# Mutating a minibinder against a DUF6291 domain-containing protein

The target is a DUF6291 domain-containing protein from Flavobacteriales.

Target sequence: MAEKIAFVLYKIWLKPVQELSVSDAGKLFKAVLQFANNEEPEIEEPFEALYLSITEQIVFEWSKYNPKTGKYHWNYKGGISAENHIIRNSTEIKIWRSKVFTRDKFTCQHCCNIGGELNAHHVKTFAEFPDLRFEVSNGLTLCKECHITEHKRIRNEE

Starting binder sequence: QSRFERQVDAFLEIFVSLLSDDDDRLIVELDEDGTIVLRNSNLRAVVDEDGNPTATSSSARRRRQ

Predicted complex (target, then binder):
Amino acid sequence: MAEKIAFVLYKIWLKPVQELSVSDAGKLFKAVLQFANNEEPEIEEPFEALYLSITEQIVFEWSKYNPKTGKYHWNYKGGISAENHIIRNSTEIKIWRSKVFTRDKFTCQHCCNIGGELNAHHVKTFAEFPDLRFEVSNGLTLCKECHITEHKRIRNEE
Amino acid sequence: QSRFERQVDAFLEIFVSLLSDDDDRLIVELDEDGTIVLRNSNLRAVVDEDGNPTATSSSARRRRQ
């Protein structure tokens, strides 16, 4: 993927970070850095919602990496409202998406292109297989074009 | 105050000082030697692996030093 690790912290996270104790804010930043460095951080409840919001945005922006320019999409505003990224129960599908992209090294599994507008595709459909919705083994990273093609293929076969 | 707490305090101080009403993002880069670079359009700060600021200057892209 990228040879140099980089990500963006947004101003909208400043207030939630300041509401944490110094200890919890430190653990949060350590966890974010470990995540970015492909390590497995220990996540604790006081900062869990904020960690998930931050890392989801990081993964989203990494999935928009443009290999033609060799740069991350720093100017892309995939906004997260401050109110929404603290809500704990909205994060399970986002964690799944992050794990699928990380496993696949941000590489489309059909065309092998790195980055672009990546999607985490449910191999067994979300609607028909609720027990597999959050299984990483049921996820597949696809670029925008391959994702569109795969959905057309599935629709034509149904 | 422990080394960890000093690192967090320094990071938060840089985070607050680098984010203005006109800039809504802080770019974080992890260099190969363990150094963390924090920058936005106006400022650049370098934090070593112990969390101590080692250099602070105007934005690296602006080269105003």
């Amino acid at each position: 993927m990228a040879e140099k690790i980089a990500f963006v912290l947004y101003k909208i996270w400043l207030k939630p970070v300041q509401e944490l104790s110094v200890s919890d804010a430190g653990k949060l930043f350590k966890a974010v850095l470990q995540f970015a460095n492909n390590e497995e951080p220990e996540i604790e409840e006081p900062f869990e919602a904020l960690y998930l919001s931050i890392t989801e945005q990081i993964v989203f922006e990494w999935s928009k990496y443009n290999p033609k320019t060799g740069k991350y999409h720093w100017n892309y505003k995939g906004g997260i409202s401050a109110e929404n990224h603290i809500i704990r129960n909205s994060t399970e599908i986002k964690i799944w998406r992050s794990k699928v992209f990380t496993r696949d090294k941000f590489t489309c599994q059909h065309c092998c292109n790195i980055g672009g507008e990546l999607n985490a595709h449910h191999v067994k459909t979300f609607a028909e297989f609720p027990d597999l919705r959050f299984e990483v083994s049921n996820g597949l990273t696809l670029c925008k074009e391959c994702h569109i093609t795969e959905h057309k293929r599935i629709r034509n076969e149904e | 105050q422990s080394r960890f707490e000093r690192q967090v305090d320094a990071f938060l101080e840089i985070f607050v000082s680098l984010l203005s009403d006109d800039d809504d993002r802080l770019i974080v880069e992890l260099d190969e030697d363990g150094t963390i670079v924090l920058r936005n359009s106006n400022l650049r700060a370098v934090v070593d692996e112990d969390g101590n600021p080692t250099a602070t200057s105007s934005s690296a892209r602006r080269r105003r030093q």

All structures here are predicted, and each mutation's effect is inferred from those models rather than measured.

## Step 1: Leu30→Tyr

Leu30→Tyr, in the binder's first strand, ranks worse than the starting design, which remains the baseline, the best design so far and the one each step builds on. Leu30 makes a backbone hydrogen bond with target Ile5 and rests its side chain against target Ile5 and Leu33. With tyrosine, the binder cannot be placed reliably. A larger ring with a polar tip may fit poorly among these aliphatic side chains.

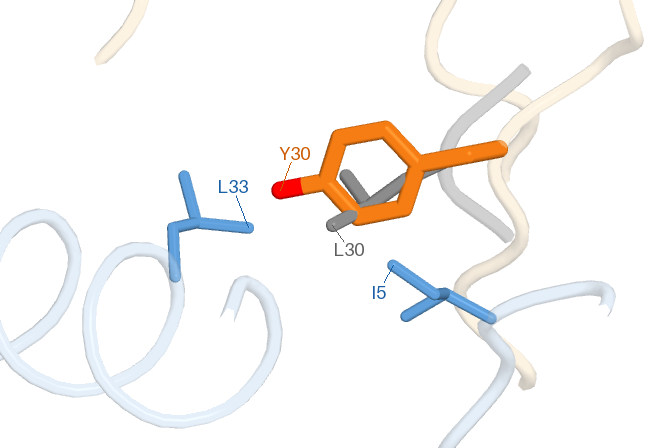
Leu30→Tyr beside target Ile5 and Leu33, with the old side chain in gray, the new one in orange and target residues in blue. Throughout, dashed lines are the polar contacts of just the one model drawn; the text follows the consensus of the predictions, so the two can differ.

## Step 2: Glu5→Leu

The modelled interaction gets weaker with Glu5→Leu, in the binder's first helix, so glutamate stays. Glu5 only grazes target Val22. Leucine might seem a natural partner for valine, but the mutant's position on the target is uncertain, and that marginal contact does not explain the loss.

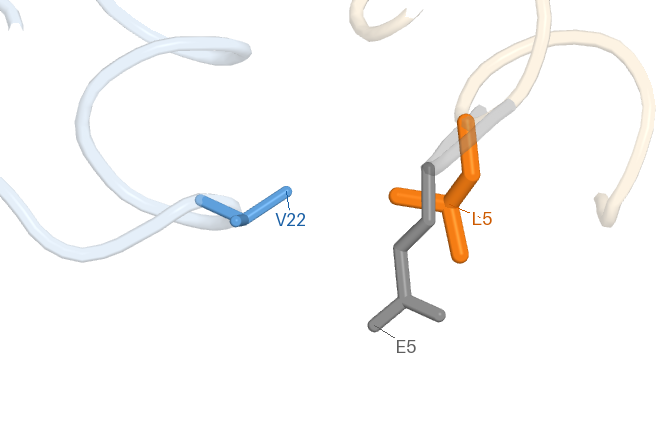
Glu5→Leu with target Val22.

## Step 3: Ile36→Val

Ile36→Val, in the binder's second strand, scores below the baseline and is dropped. Ile36 just reaches target Leu33, and valine is one carbon smaller. Trimming it could loosen packing at the interface or within the binder, although the mutant yields no dependable complex in which to check.

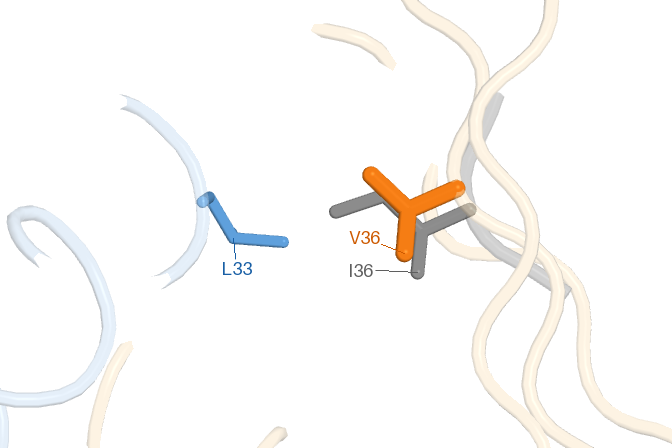
Ile36→Val with target Leu33.

## Step 4: Asp24→Tyr

Asp24→Tyr, in the loop before the binder's first strand, is predicted to destabilize the complex and is not kept. Asp24 lies against target Lys11, and their backbones share a hydrogen bond. Tyrosine could in principle make the same bond, yet the prediction settles on no reliable arrangement. Its bulk may be hard for this loop to accommodate.

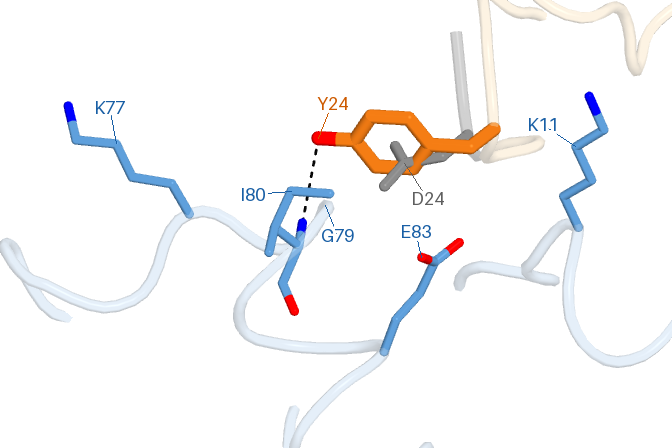
Asp24→Tyr with target Lys11, Lys77, Gly79, Ile80 and Glu83.

## Step 5: Asp31→Phe

With Asp31→Phe, in the binder's first strand, the design ranks far better and becomes the baseline. Asp31 forms a salt bridge with target Lys4, whereas Phe31 lies against that same residue.

Lysine carries its charge at the end of a long hydrocarbon stem, so it can partner a nonpolar ring as well as an acid. An exposed salt bridge often contributes little because water competes for both charges. Covering the stem may be worth more here, particularly since binder Glu29 already offers the lysine an opposite charge.

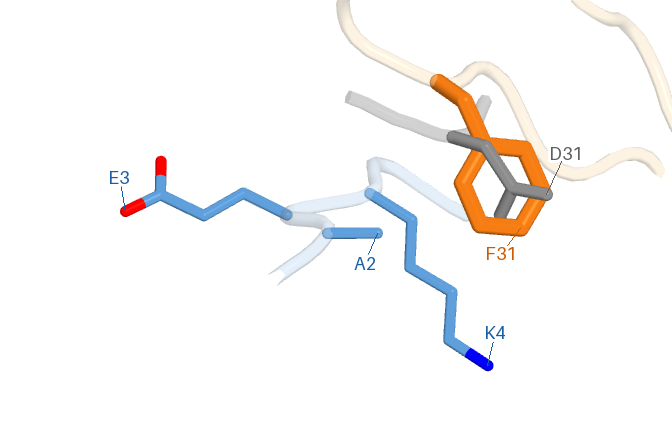
Asp31→Phe with target Ala2, Glu3 and Lys4, the old binder superimposed on the new pose.

## Step 6: Ser41→Ala

Ser41→Ala, in a binder loop, scores below the new baseline, and serine is retained. Neither residue makes a consistent contact with the target, so the interface offers no explanation. The serine hydroxyl might help shape the binder's own loop.

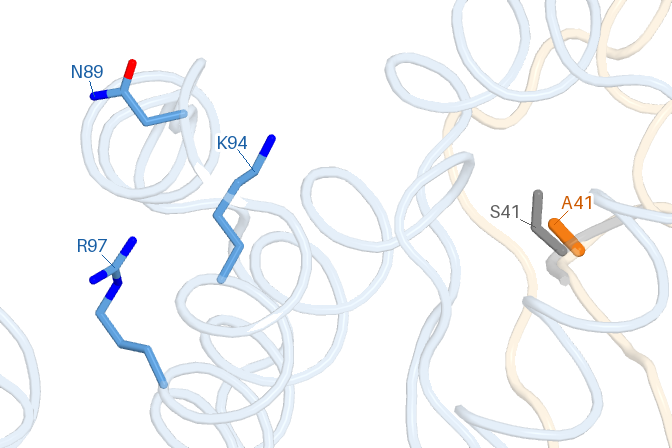
Ser41→Ala with target Asn89, Lys94 and Arg97.

## Step 7: Ile27→Tyr

Ile27→Tyr, in the binder's first strand, weakens the modelled interaction and is set aside. Ile27 brushes target Phe7 and Val8, while tyrosine sits more fully against that valine. Closer contact therefore need not mean a better design. Isoleucine branches at its beta carbon, which suits an extended strand, and that shape may matter more than the added surface.

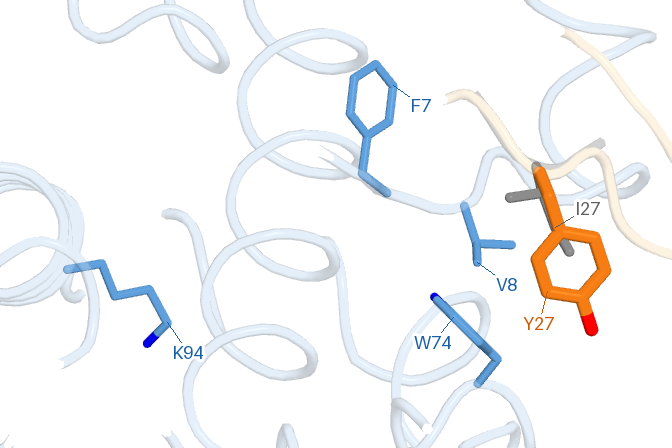
Ile27→Tyr with target Phe7, Val8, Trp74 and Lys94.

## Step 8: Arg25→Pro

Arg25→Pro, at the start of the binder's first strand, ranks far worse, leaving the baseline unchanged. Both side chains lie against target Val8 and Tyr10, but binder Leu18 and Asp24 lose their backbone hydrogen bonds to target Lys11. Proline's ring restricts the backbone and probably distorts the preceding loop. A mutation can keep its own contacts while disturbing those of its neighbours.

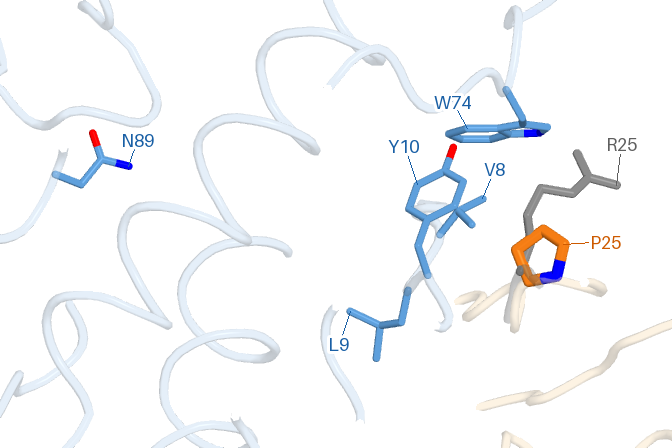
Arg25→Pro with target Val8, Leu9, Tyr10, Trp74 and Asn89.

## Step 9: Asn40→Met

The modelled interaction gets much weaker with Asn40→Met, in a binder loop, and the mutation is discarded. Asn40 has no persistent partner on the target, and the mutant cannot be positioned with confidence. Contacts do not account for this result. Asparagine often supports tight turns, so the cost may lie in the binder's fold.

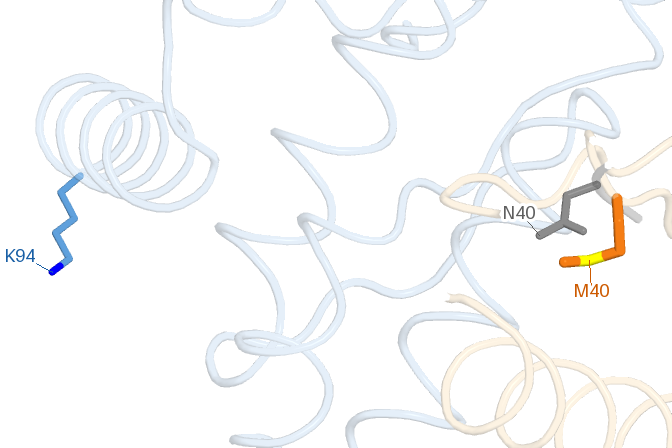
Asn40→Met with target Lys94.

## Step 10: Phe31→Val

Phe31→Val, in the binder's first strand, ranks worse, so phenylalanine stays. Its ring leans on target Lys4, whereas valine makes no lasting contact with the target. Together with step 5, this suggests that being nonpolar is not enough at this position: the side chain also needs the reach or breadth to cover the lysine.

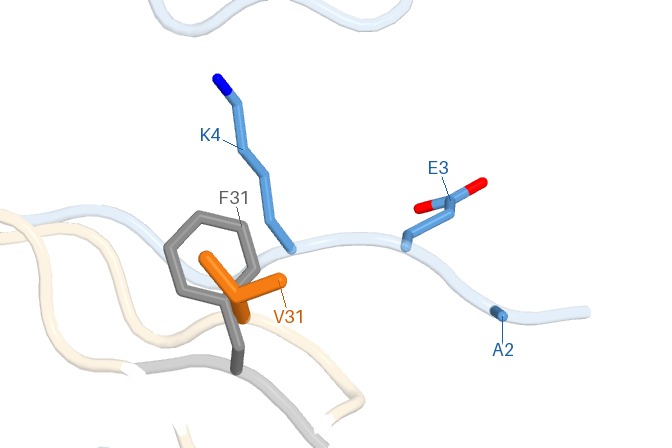
Phe31→Val with target Ala2, Glu3 and Lys4.

## Step 11: Val8→Ser/Glu32→Asp

Val8→Ser/Glu32→Asp is predicted to stabilize the complex, and both mutations join Phe31 in the baseline. In the binder's first helix, Ser8 sits against target Gly26, as the valine did. In the loop after the first strand, Glu32 scarcely reaches target Glu3, but Asp32 rests against it and forms a hydrogen bond between their backbones. Elsewhere, binder Phe4 gains contact with target Asn37, and binder Glu5 forms a salt bridge with target Lys30.

The smaller serine may let the helix settle closer, while aspartate may help extend the strand pairing. Because the mutations arrive together, neither can be given the credit.

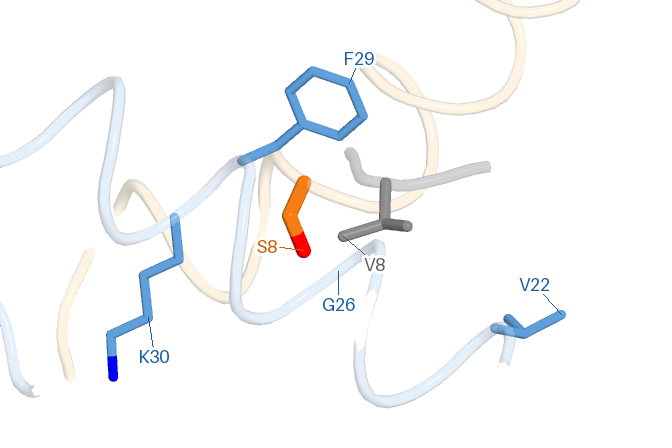
Val8→Ser with target Val22, Gly26, Phe29 and Lys30.

## Step 12: Phe11→Glu

Phe11→Glu, in the binder's first helix, scores far below the baseline and is rejected. Phe11 nestles among target Leu9, Phe29 and Leu33, of which glutamate retains only Phe29. Binder Leu12 also loses its contact with target Phe29, and binder Glu5 its salt bridge with target Lys30, although binder Leu19 picks up target Tyr10. The likely problem is a charge in a hydrophobic patch, where it must shed water with no opposite charge to compensate.

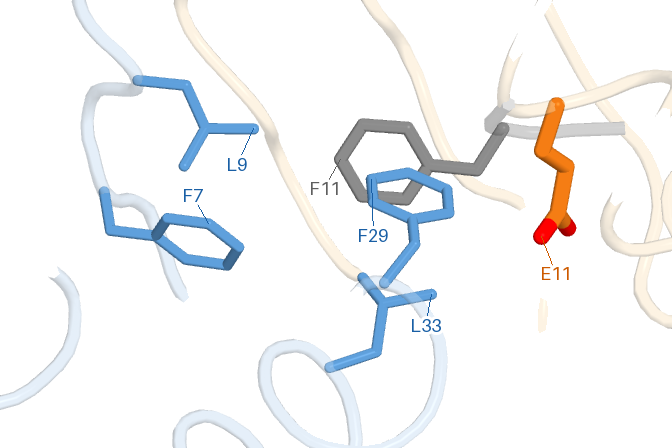
Phe11→Glu with target Phe7, Leu9, Phe29 and Leu33.

## Step 13: Ser8→Asp/Asp21→Arg

Ser8→Asp/Asp21→Arg makes the modelled interaction much weaker, and neither mutation is kept. In the binder's helix, Asp8 only skims target Gly26, where serine sat closely. In the loop, Asp21 makes a backbone hydrogen bond to target Lys11, a residue that Arg21 hardly touches. Binder Leu18 also lets go of Lys11 while binder Leu19 moves against it, and binder Phe15 loses target Tyr10.

A charge may be unwelcome where the helices meet, or arginine may repel the target's lysine. This pair cannot separate the two possibilities.

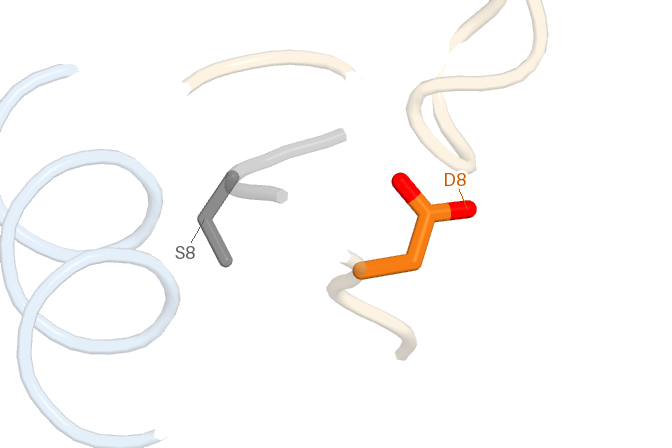
Ser8→Asp, the old binder superimposed on the new pose, with no target residue near enough to draw.

## Step 14: Asp24→Thr

Asp24→Thr, in the loop before the binder's first strand, ranks about level with the baseline, which keeps aspartate. Threonine preserves the backbone hydrogen bond with target Lys11, so the negative charge appears dispensable. Given the result with tyrosine in step 4, the position seems to suit a compact polar residue that leaves the backbone in place.

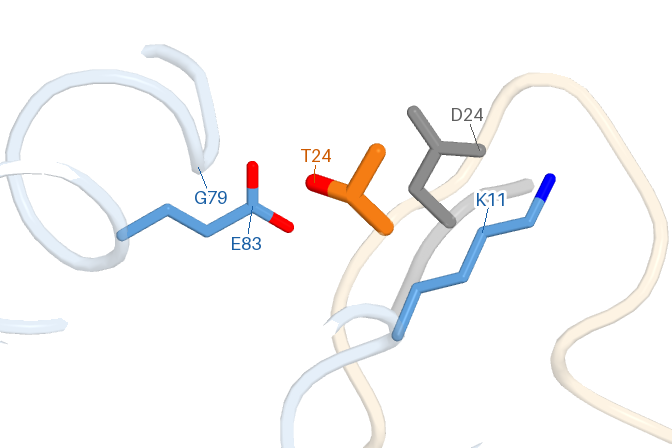
Asp24→Thr with target Lys11, Gly79 and Glu83.

## Step 15: Leu26→Phe

Leu26→Phe, in the binder's first strand, is predicted to destabilize the complex, so leucine remains. Phenylalanine keeps the backbone hydrogen bond with target Leu9 and adds packing against it. However, binder Phe15 parts from target Tyr10, and binder Leu18 loses both its packing and its hydrogen bond with target Lys11. The ring may gain its contact by crowding the nearby helix and loop.

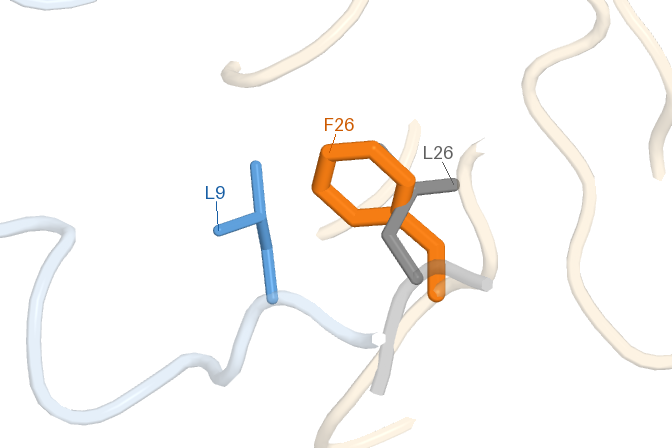
Leu26→Phe with target Leu9.

## Step 16: Leu19→Met

The modelled interaction gets stronger with Leu19→Met, in the loop after the binder's first helix, and the mutation enters the baseline. Leucine contacts target Leu14, while methionine spreads across target Leu9, Tyr10, Lys11 and Leu14. Its flexible, unbranched chain plausibly follows this surface more closely. Binder Phe4 also gains target Glu39, and binder Ser8 gains target Lys30.

The binder's Phe15 and Leu18 contacts that vanish in step 15 vanish here too. They are evidently not essential, perhaps because methionine now covers the same target residues.

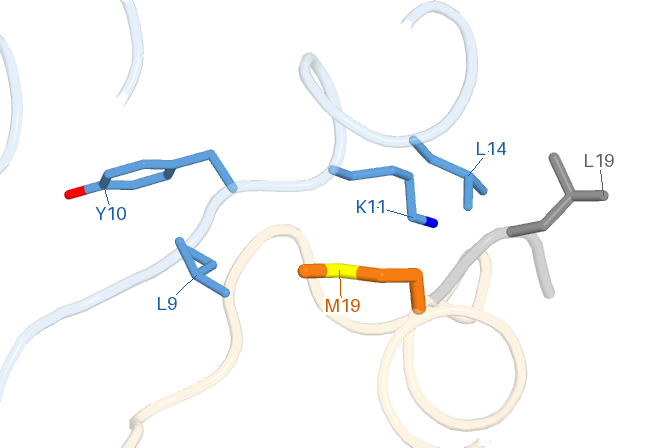
Leu19→Met with target Leu9, Tyr10, Lys11 and Leu14, the old binder superimposed on the new pose.

## Step 17: Arg25→Val/Glu29→Met

Arg25→Val/Glu29→Met, both in the binder's first strand, scores below the baseline and is not carried forward. Val25 keeps arginine's contacts with target Val8 and Tyr10. Met29 gives up glutamate's packing and salt bridge with target Lys4 for glancing contacts with target Ile5, Ala6 and Glu83. Binder Asp32 also loses its backbone pairing with target Glu3, and binder Phe4 loses target Lys30. The missing salt bridge is a plausible cause, but neither mutation is tested alone.

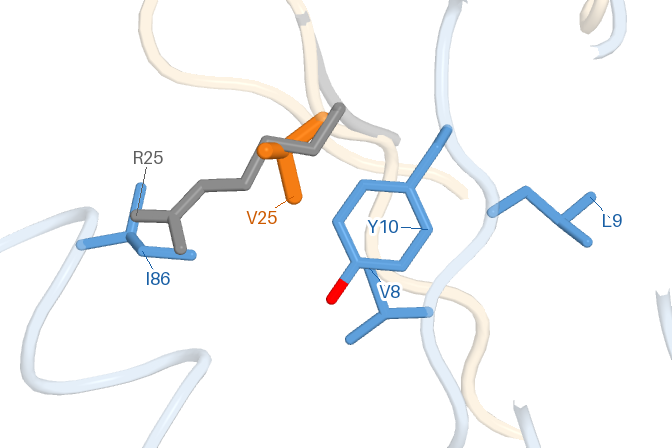
Arg25→Val with target Val8, Leu9, Tyr10 and Ile86, the old binder superimposed on the new pose.

## Step 18: Met19→Ile

With Met19→Ile, in the loop after the binder's first helix, the design ranks worse, and methionine is retained. Isoleucine still meets target Tyr10, Lys11 and Leu14 but misses Leu9, and binder Asp32 loses a hydrogen bond to the backbone of target Glu3. Leucine at this position also falls short of target Leu9, which suggests that methionine's advantage lies in its reach.

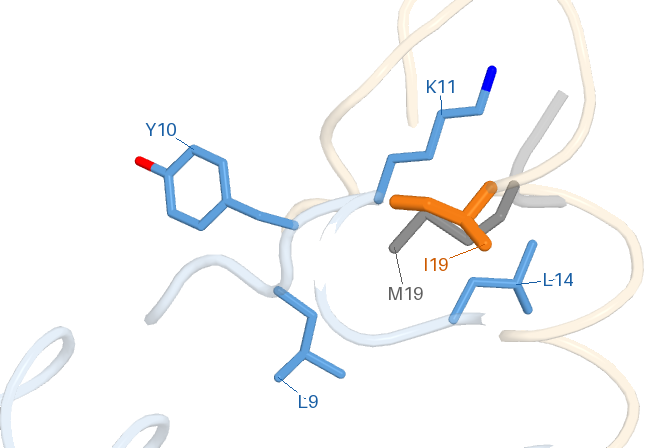
Met19→Ile with target Leu9, Tyr10, Lys11 and Leu14.

## The final design

The best design is the baseline from step 16. It carries Val8→Ser/Leu19→Met/Asp31→Phe/Glu32→Asp, ranks far better than the start and has a confidently predicted interface.

Final binder sequence: QSRFERQSDAFLEIFVSLMSDDDDRLIVELFDDGTIVLRNSNLRAVVDEDGNPTATSSSARRRRQ

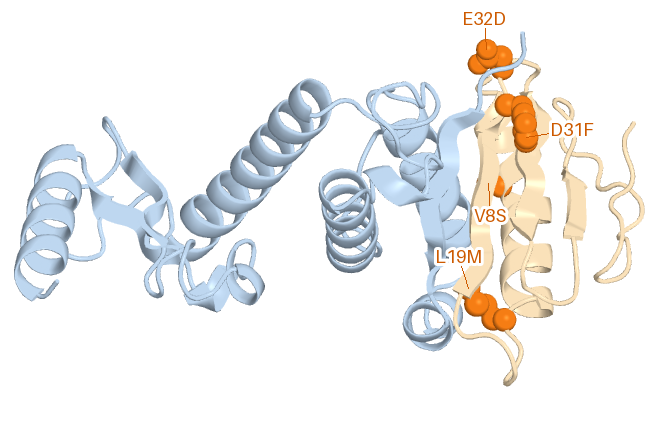
The final complex, with the target in pale blue, the binder in pale orange and side chains that differ from the start as orange spheres.

## What this target wants from a binder

The predictions favor a binder that pairs with the target's N-terminal strand. Binder residues Asp24, Leu26, Val28, Leu30 and Asp32 make backbone hydrogen bonds with target Lys11, Leu9, Phe7, Ile5 and Glu3, respectively. Along this strand, target Lys4 appears best served by an acid at binder position 29 and a broad aromatic ring at 31.

They also favor a hydrophobic helix face. Binder Phe4, Phe11, Leu12, Phe15 and Val16 cover a surface that includes target Leu9, Leu14, Phe29 and Leu33, while binder Glu5 pairs with target Lys30. Binder position 19 prefers long, flexible methionine to leucine or isoleucine. A small serine at 8 and aspartate at 32 are favored as a pair.

Within the binder, the predictions argue against an acid at 11, proline at 25, aromatic replacements at 24, 26, 27 and 30, leucine at 5, and the combination of Asp8 with Arg21. They also favor keeping Ile36, Asn40 and Ser41, where the substitutions tried rank worse even though these residues make little or no contact with the target.